User: The target is a flavin reductase like domain-containing protein from the Terrabacteria group, possibly just one domain of it.

Target sequence: MAFKELPLGEVSLNPFTRLDKEWGLVAAGNADASNAMTVSWGGMGTIWNKPVVTIYVRPQRYTKQFVDANDHFTLSFFDSQYKQALSVLGTKSGRDGDKIAEVGFSPVQLDGTTTYEQADLVFVCRKLYADTIKPECFVDASVDEQNYPQRDHHTLYIAEVEHVYQRI

The starting minibinder has 82 residues: NEEAKDILFNAVWKAYQGYGNKEYQKEFIREAMEEGEEDPILQEIFEEALELIEETAESITDDELGEELLEALEEGLEALSQ

The two are predicted to dock like this:
């Protein structure tokens, strides 16, 4: 295996820049069926005495059905050489073809959940909570107006980080 | 030139995230222009991007916008490689 498991406390990243500027990839499913999409919105922290990530998925994303159908997903990070691949994976739907093969990524299973050999850091996450962002809950209504003109509010998922893998 | 490519990648991605909201998309492009103010090729690319956003229908789907933006990204990367 091209990955080794790390203790979570040894992970060093700044989510404010790693997500926003270098992006991540959410993948769900197994060797029989899987899909992925690029994300730049998310969170990392602690709730319910568990280390967690937060991801956001719009209702029309093909990957949403994979995230919904599985107990686990991966959140993976990549070296900057893969930025164009991440652009494709974030804007193309896997419904319309094999976008993973198009960008030259190689699927691999970690703890029964799909990630890719090209990833440099992988979080294997177990879903704990999901809820759709509600228009009536915006304290600042302009955020809703600015980001959801098509009324396609994200579902947020909070998931426990069960394992972290770093590419050797 | 890698810094310019990174500014381009991030601007295109943020413009995609602003689909359906032209003023939001233009804000991201203007922010990228400020970040890349010393690169005249980037300025030219982004001036064209602002015009493209203005001409794009507000009812564009996210799949259609994704296709347009990937094409724009490829053209911009080629220009930055000249």
């Amino acid at each position: 295996m091209a990955f080794k498991e790390l203790p979570l406390g040894e992970v060093s990243l700044n989510p404010f820049t790693r997500l926003d500027k270098e992006w991540g990839l959410v993948a769900a499913g197994n060797a029989d069926a899987s899909n992925a999409m690029t994300v730049s919105w998310g969170g990392m922290g602690t709730i319910w005495n568990k280390p967690v990530v937060t991801i956001y998925v719009r209702p029309q994303r093909y990957t949403k059905q994979f995230v919904d159908a599985n107990d686990h997903f991966t959140l993976s990070f990549f070296d900057s050489q893969y930025k164009q691949a991440l652009s494709v994976l974030g804007t193309k739907s896997g419904r319309d073809g094999d976008k993973i093969a198009e960008v030259g990524f190689s699927p691999v299973q970690l703890d029964g959940t799909t990630t890719y050999e090209q990833a440099d850091l992988v979080f294997v996450c177990r879903k704990l909570y999901a809820d759709t962002i509600k228009p009536e809950c915006f304290v600042d209504a302009s955020v809703d107006e600015q980001n959801y003109p098509q009324r396609d509010h994200h579902t947020l998922y909070i998931a426990e980080v069960e394992h972290v893998y770093q590419r050797i | 030139n890698e810094e310019a490519k990174d500014i381009l990648f991030n601007a295109v991605w943020k413009a995609y995230q602003g689909y359906g909201n032209k003023e939001y998309q233009k804000e991201f492009i203007r922010e990228a222009m400020e970040e890349g103010e010393e690169d005249p090729i980037l300025q030219e690319i982004f001036e064209e991007a602002l015009e493209l956003i203005e001409e794009t229908a507000e009812s564009i789907t996210d799949d259609e916008l994704g296709e347009e933006l990937l094409e724009a990204l490829e053209e911009g990367l080629e220009a930055l490689s000249q």

Where does it sit?

Model: Binder helix 1 lies against the target's K83, Q84 and the stretch from T38 to W41. The following loop reaches target Q146 and Q150, while helix 4 meets target Q60, R61 and the region from S87 to K92. All structures and outcomes here are computed, not measured in an assay.

User: With that binder as the baseline, what does F to N at position 9 do?

Model: It is predicted to destabilize the complex greatly. In helix 1, F9 rests against target K83 and Q84, whereas asparagine reaches only K83. A small polar side chain probably covers their hydrocarbon portions poorly.

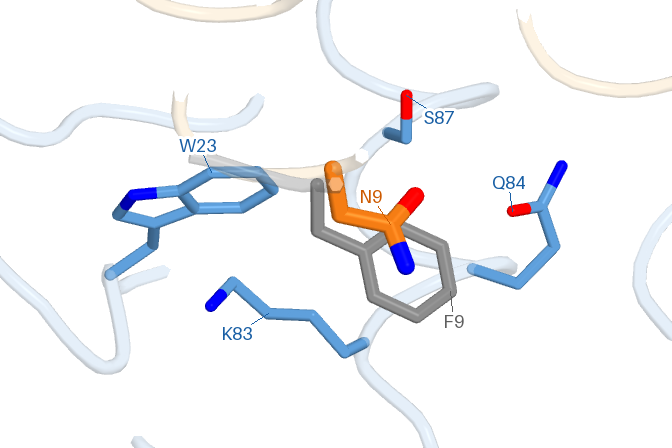
F to N at position 9 near target K83 and Q84, with the old side chain gray, the new one orange and target residues blue. Here and below, any dashes link polar atoms that lie close in one sampled model; the discussion ignores those that don't recur across predictions.

User: And F to H at position 9?

Model: The calculation disfavors it. Histidine keeps both neighbors and adds a hydrogen bond to target S87, though binder Q17 and Y19 lose some packing. The new bond apparently cannot compensate for a more polar ring.

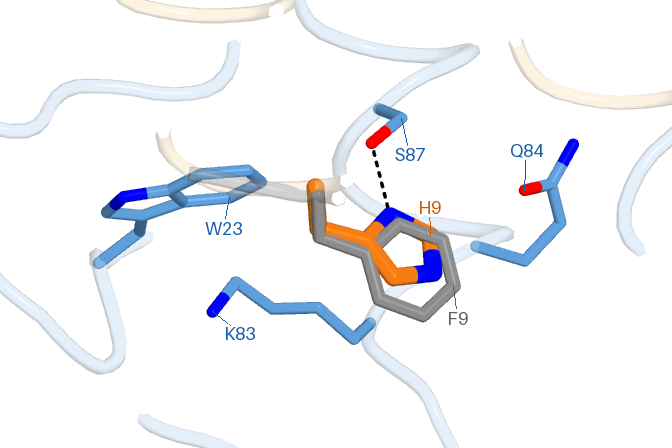
F to H at position 9, with target K83, Q84 and S87.

User: What about Y to K at position 19?

Model: The score is about level, so the baseline stays. This loop tyrosine lies against target R58 and Q150 and hydrogen bonds to Q60 and D152. Lysine only hydrogen bonds to Q150, and links to target R61 disappear elsewhere. The contacts do not explain why this costs so little.

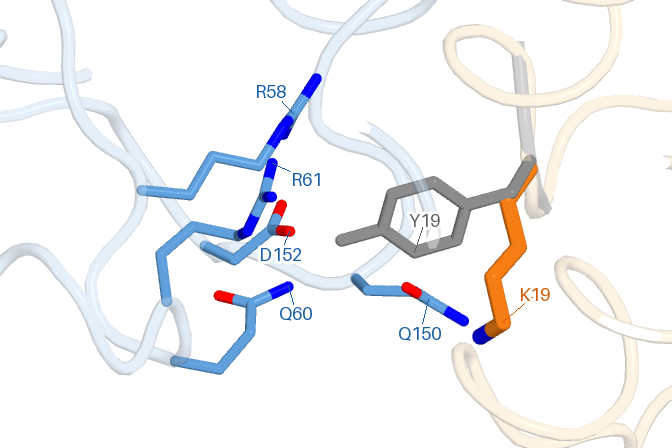
Y to K at position 19, with target R58, Q60, Q150 and D152.

User: How does N to H at position 21 fare?

Model: This design is far inferior by the score. In the loop, N21 hydrogen bonds to the backbone of target Q146. With histidine, the prediction finds no reliable placement, so its contacts cannot be interpreted.

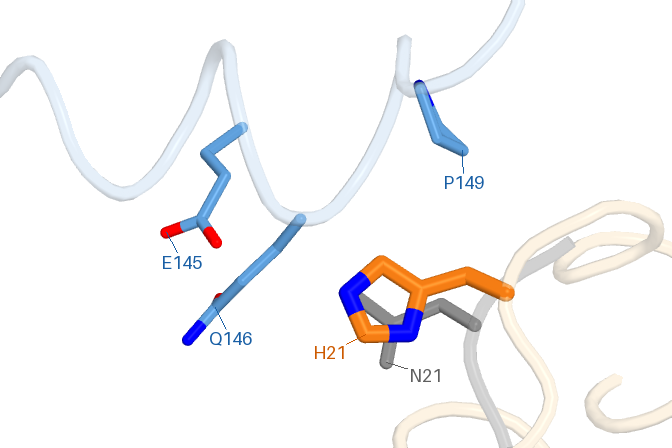
N to H at position 21, with target E145, Q146 and P149.

User: Q to I at position 17?

Model: That is predicted to destabilize the complex. Isoleucine preserves this helix 1 residue's packing against target W41 but cannot make glutamine's hydrogen bond to S40, the likely cost.

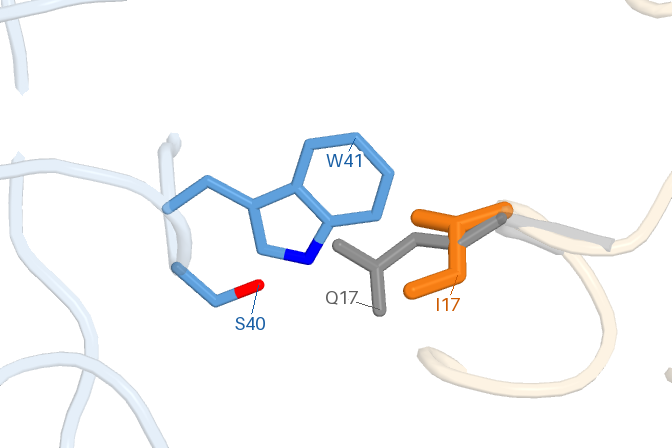
Q to I at position 17, with target S40 and W41.

User: What happens with E to W at position 58?

Model: The design is inferior by the score. Either side chain in this binder loop merely grazes target Q150, so the contacts offer no explanation.

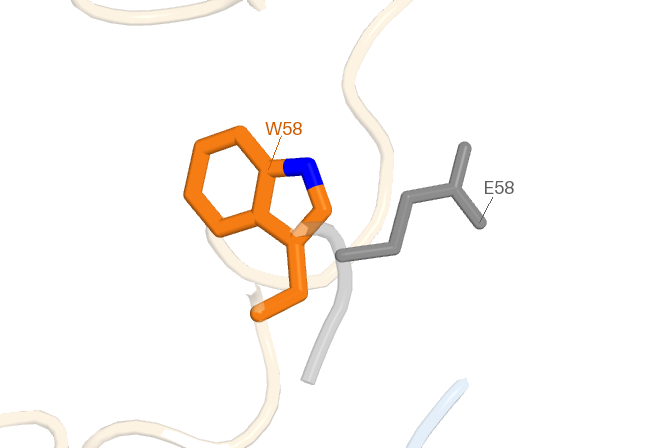
E to W at position 58, with no target residue near enough to draw.

User: And N to Q at position 21?

Model: The calculation strongly disfavors it. Glutamine hydrogen bonds to the backbone of target E145 instead of Q146 and leans on P149. It carries the same amide on a longer stem, suggesting that exact reach matters.

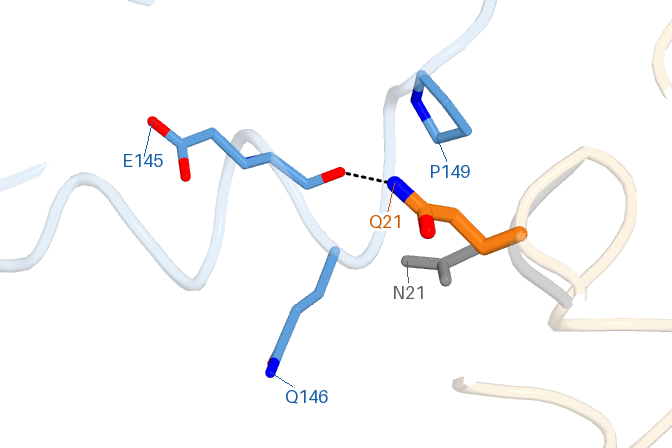
N to Q at position 21, with target E145, Q146 and P149.

User: What does F to L at position 9 do?

Model: It is predicted to stabilize the complex, and becomes the baseline. Leucine packs against target K83 and Q84 just as phenylalanine does. Elsewhere, binder D62 gains packing with target Q60, and binder L70 leaves target S87. The position seems to prefer nonpolar side chains, although the contacts do not show why leucine beats phenylalanine.

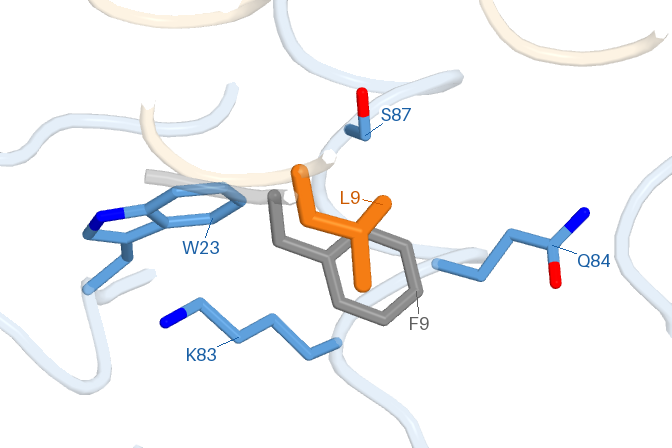
F to L at position 9, with target K83, Q84 and S87.

User: How about N to A at position 21?

Model: A large destabilization is predicted. Alanine only brushes target Q146 and P149, without the hydrogen bond. Binder Q17 gains a backbone hydrogen bond with target R58, while binder D62 loses its bond to target Q60. Together with the histidine and glutamine designs, this points to a specific need for asparagine's short amide.

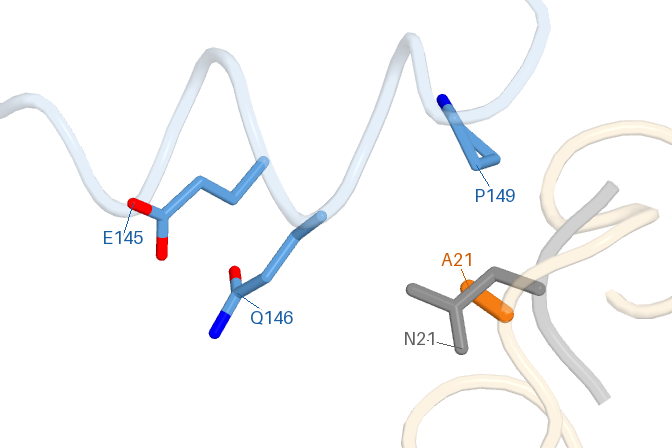
N to A at position 21, with target E145, Q146 and P149.

User: D to F at position 62?

Model: This design is superior by the score and is the new baseline, keeping L9. In helix 4, aspartate forms a salt bridge with target R61 and a hydrogen bond with Q60. Phenylalanine instead lies against R58, Q60 and R61. Arginine and glutamine offer flat groups that suit an aromatic ring, which may outweigh the lost polar bonds. Among other shifts, binder Y16 loses its hydrogen bond to target R61, and binder Q17 gains a backbone one with target R58.

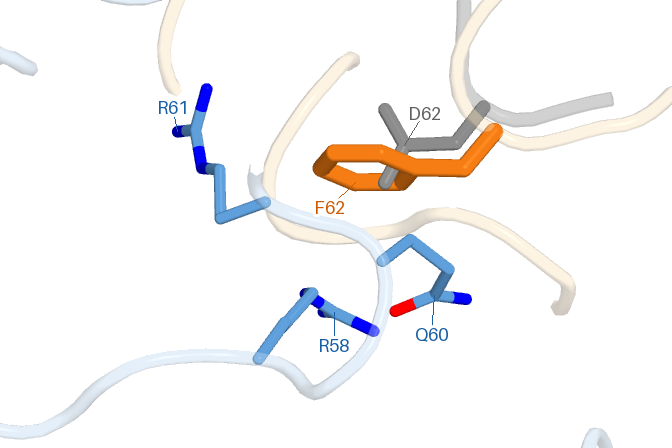
D to F at position 62, with target R58, Q60 and R61.

User: What about E to M at position 74?

Model: The calculation is essentially indifferent, and the baseline stands. This helix 4 glutamate has no lasting target contact, and methionine just skims target Q84 and V88, probably too lightly to matter.

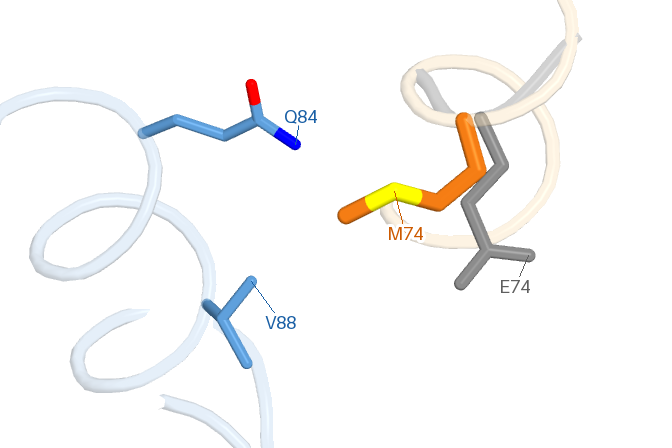
E to M at position 74, with target Q84 and V88.

User: And Y to F at position 16?

Model: Predicted stability hardly changes, so tyrosine stays. Both rings pack from helix 1 against target T91. With the bond to target R61 already absent in this baseline, the hydroxyl appears dispensable.

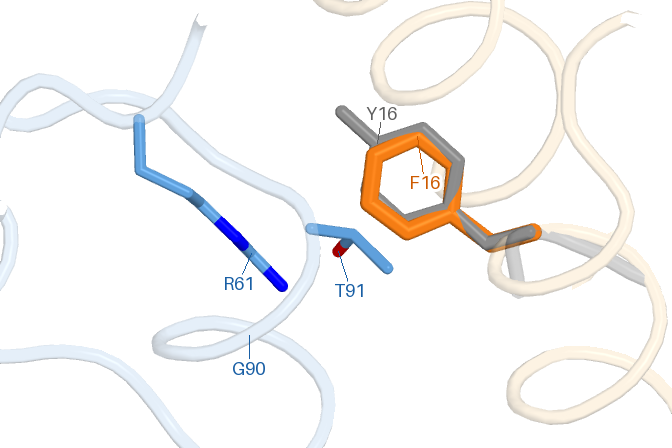
Y to F at position 16, with target R61, G90 and T91.

User: How does G to A at position 20 fare?

Model: It is heavily disfavored by the calculation. Glycine sits at the edge of target P149 and Q150. Alanine packs against Q150, and binder W13 gains contact with target T91, so lost contacts are not the explanation. The loop may need a backbone shape that glycine adopts most easily.

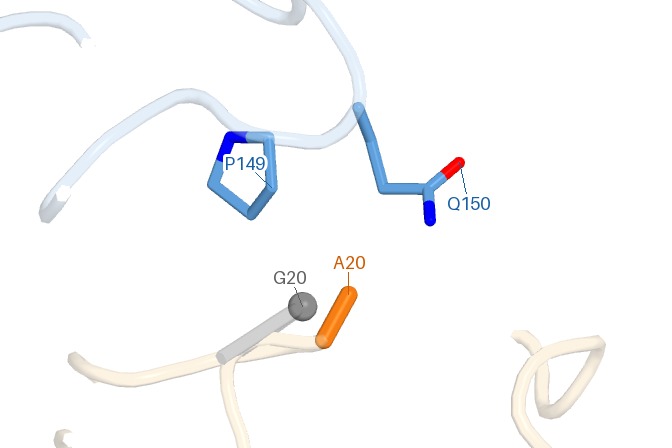
G to A at position 20, with target P149 and Q150.

User: Y to F at position 19?

Model: It ties, roughly, with the baseline, which is retained. By this stage Y19 only packs against target Q150, and phenylalanine does the same. As with lysine, the position appears tolerant.

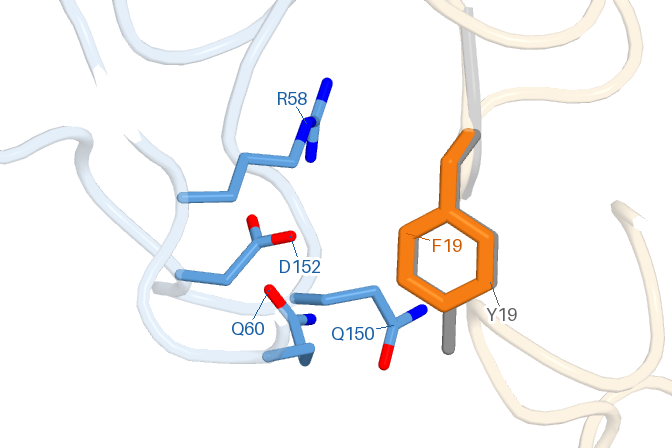
Y to F at position 19, with target R58, Q60, Q150 and D152.

User: What does Y to R at position 16 do?

Model: The substitution is predicted to destabilize the complex. Arginine keeps the packing against target T91 and adds hydrogen bonds to the backbone of G90 and T91, but brings positive charge close to target R61. Repulsion plausibly outweighs those bonds.

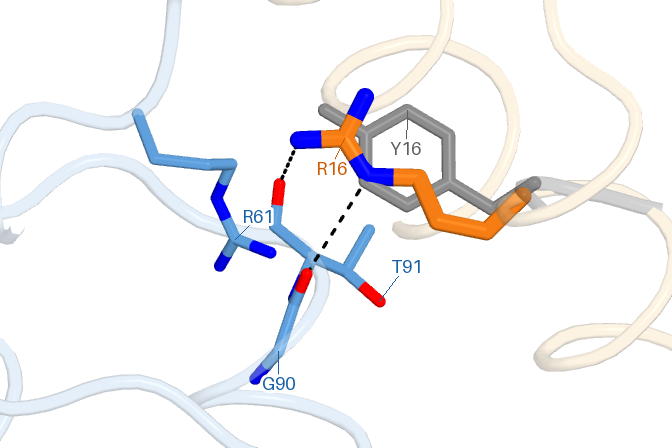
Y to R at position 16, with target R61, G90 and T91.

User: And K to R at position 5?

Model: The score barely moves, leaving the baseline in place. This helix 1 lysine makes no consistent target contact, while arginine hydrogen bonds to target Q84. Such a peripheral bond may be worth little more than one to water.

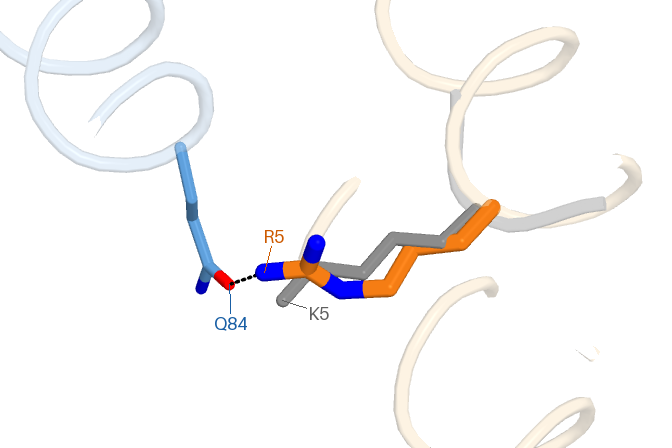
K to R at position 5, with target Q84.

User: What about L to Y at position 69?

Model: The calculation finds little difference, so leucine stays. From helix 4 it lightly touches target T91, whereas tyrosine has no stable contact. Binder Q17 also loses its contacts with target S40 and W41, and why that carries no penalty here is unclear.

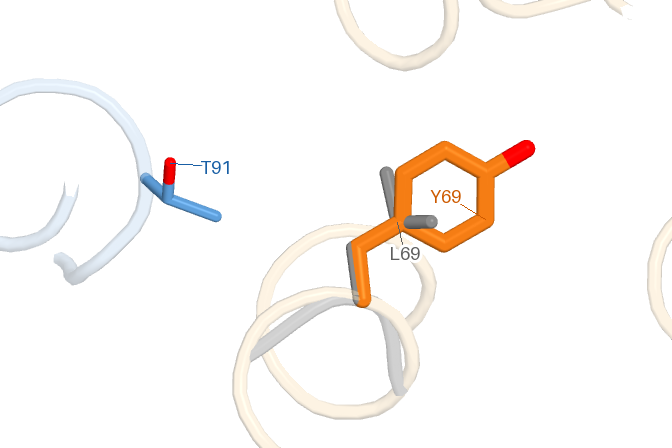
L to Y at position 69, with target T91.

User: Which design is best overall?

Model: The one combining F to L at position 9 with D to F at position 62. It is far superior to the start by the score, and its interface is confidently predicted.

Its sequence is: NEEAKDILLNAVWKAYQGYGNKEYQKEFIREAMEEGEEDPILQEIFEEALELIEETAESITFDELGEELLEALEEGLEALSQ

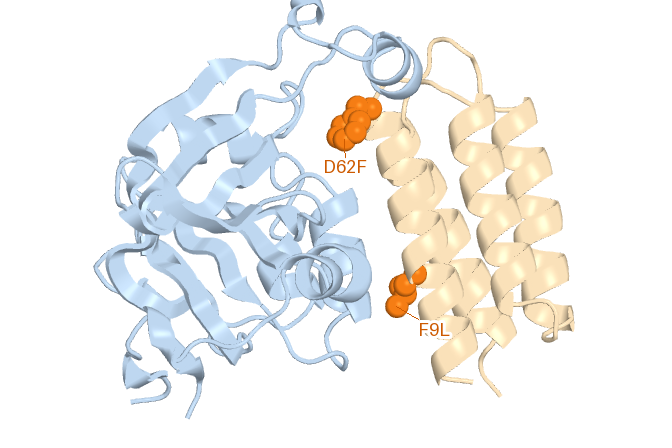
The whole final complex, with the target pale blue, the binder pale orange and side chains that differ from the start as orange spheres.

User: What does this target want from a binder?

Model: The predictions favor leucine at binder position 9 against target K83 and Q84, and phenylalanine at 62 against target R58, Q60 and R61. They also favor an uncharged aromatic ring at 16 beside target T91, glutamine at 17 by target S40, glycine at 20, and asparagine at 21 to meet the backbone of target Q146.

Binder W13 packs among target W23, T38, V39, S40 and G90, binder D6 and N10 engage target K83, and binder L70 lies against target V88, T91 and K92. These positions are not varied, so their importance is inferred from the model alone.

Positions 5, 19, 69 and 74 tolerate the substitutions tried. The predictions argue against polar residues at 9, positive charge at 16, isoleucine at 17, tryptophan at 58, and changes to the binder's G20 and N21.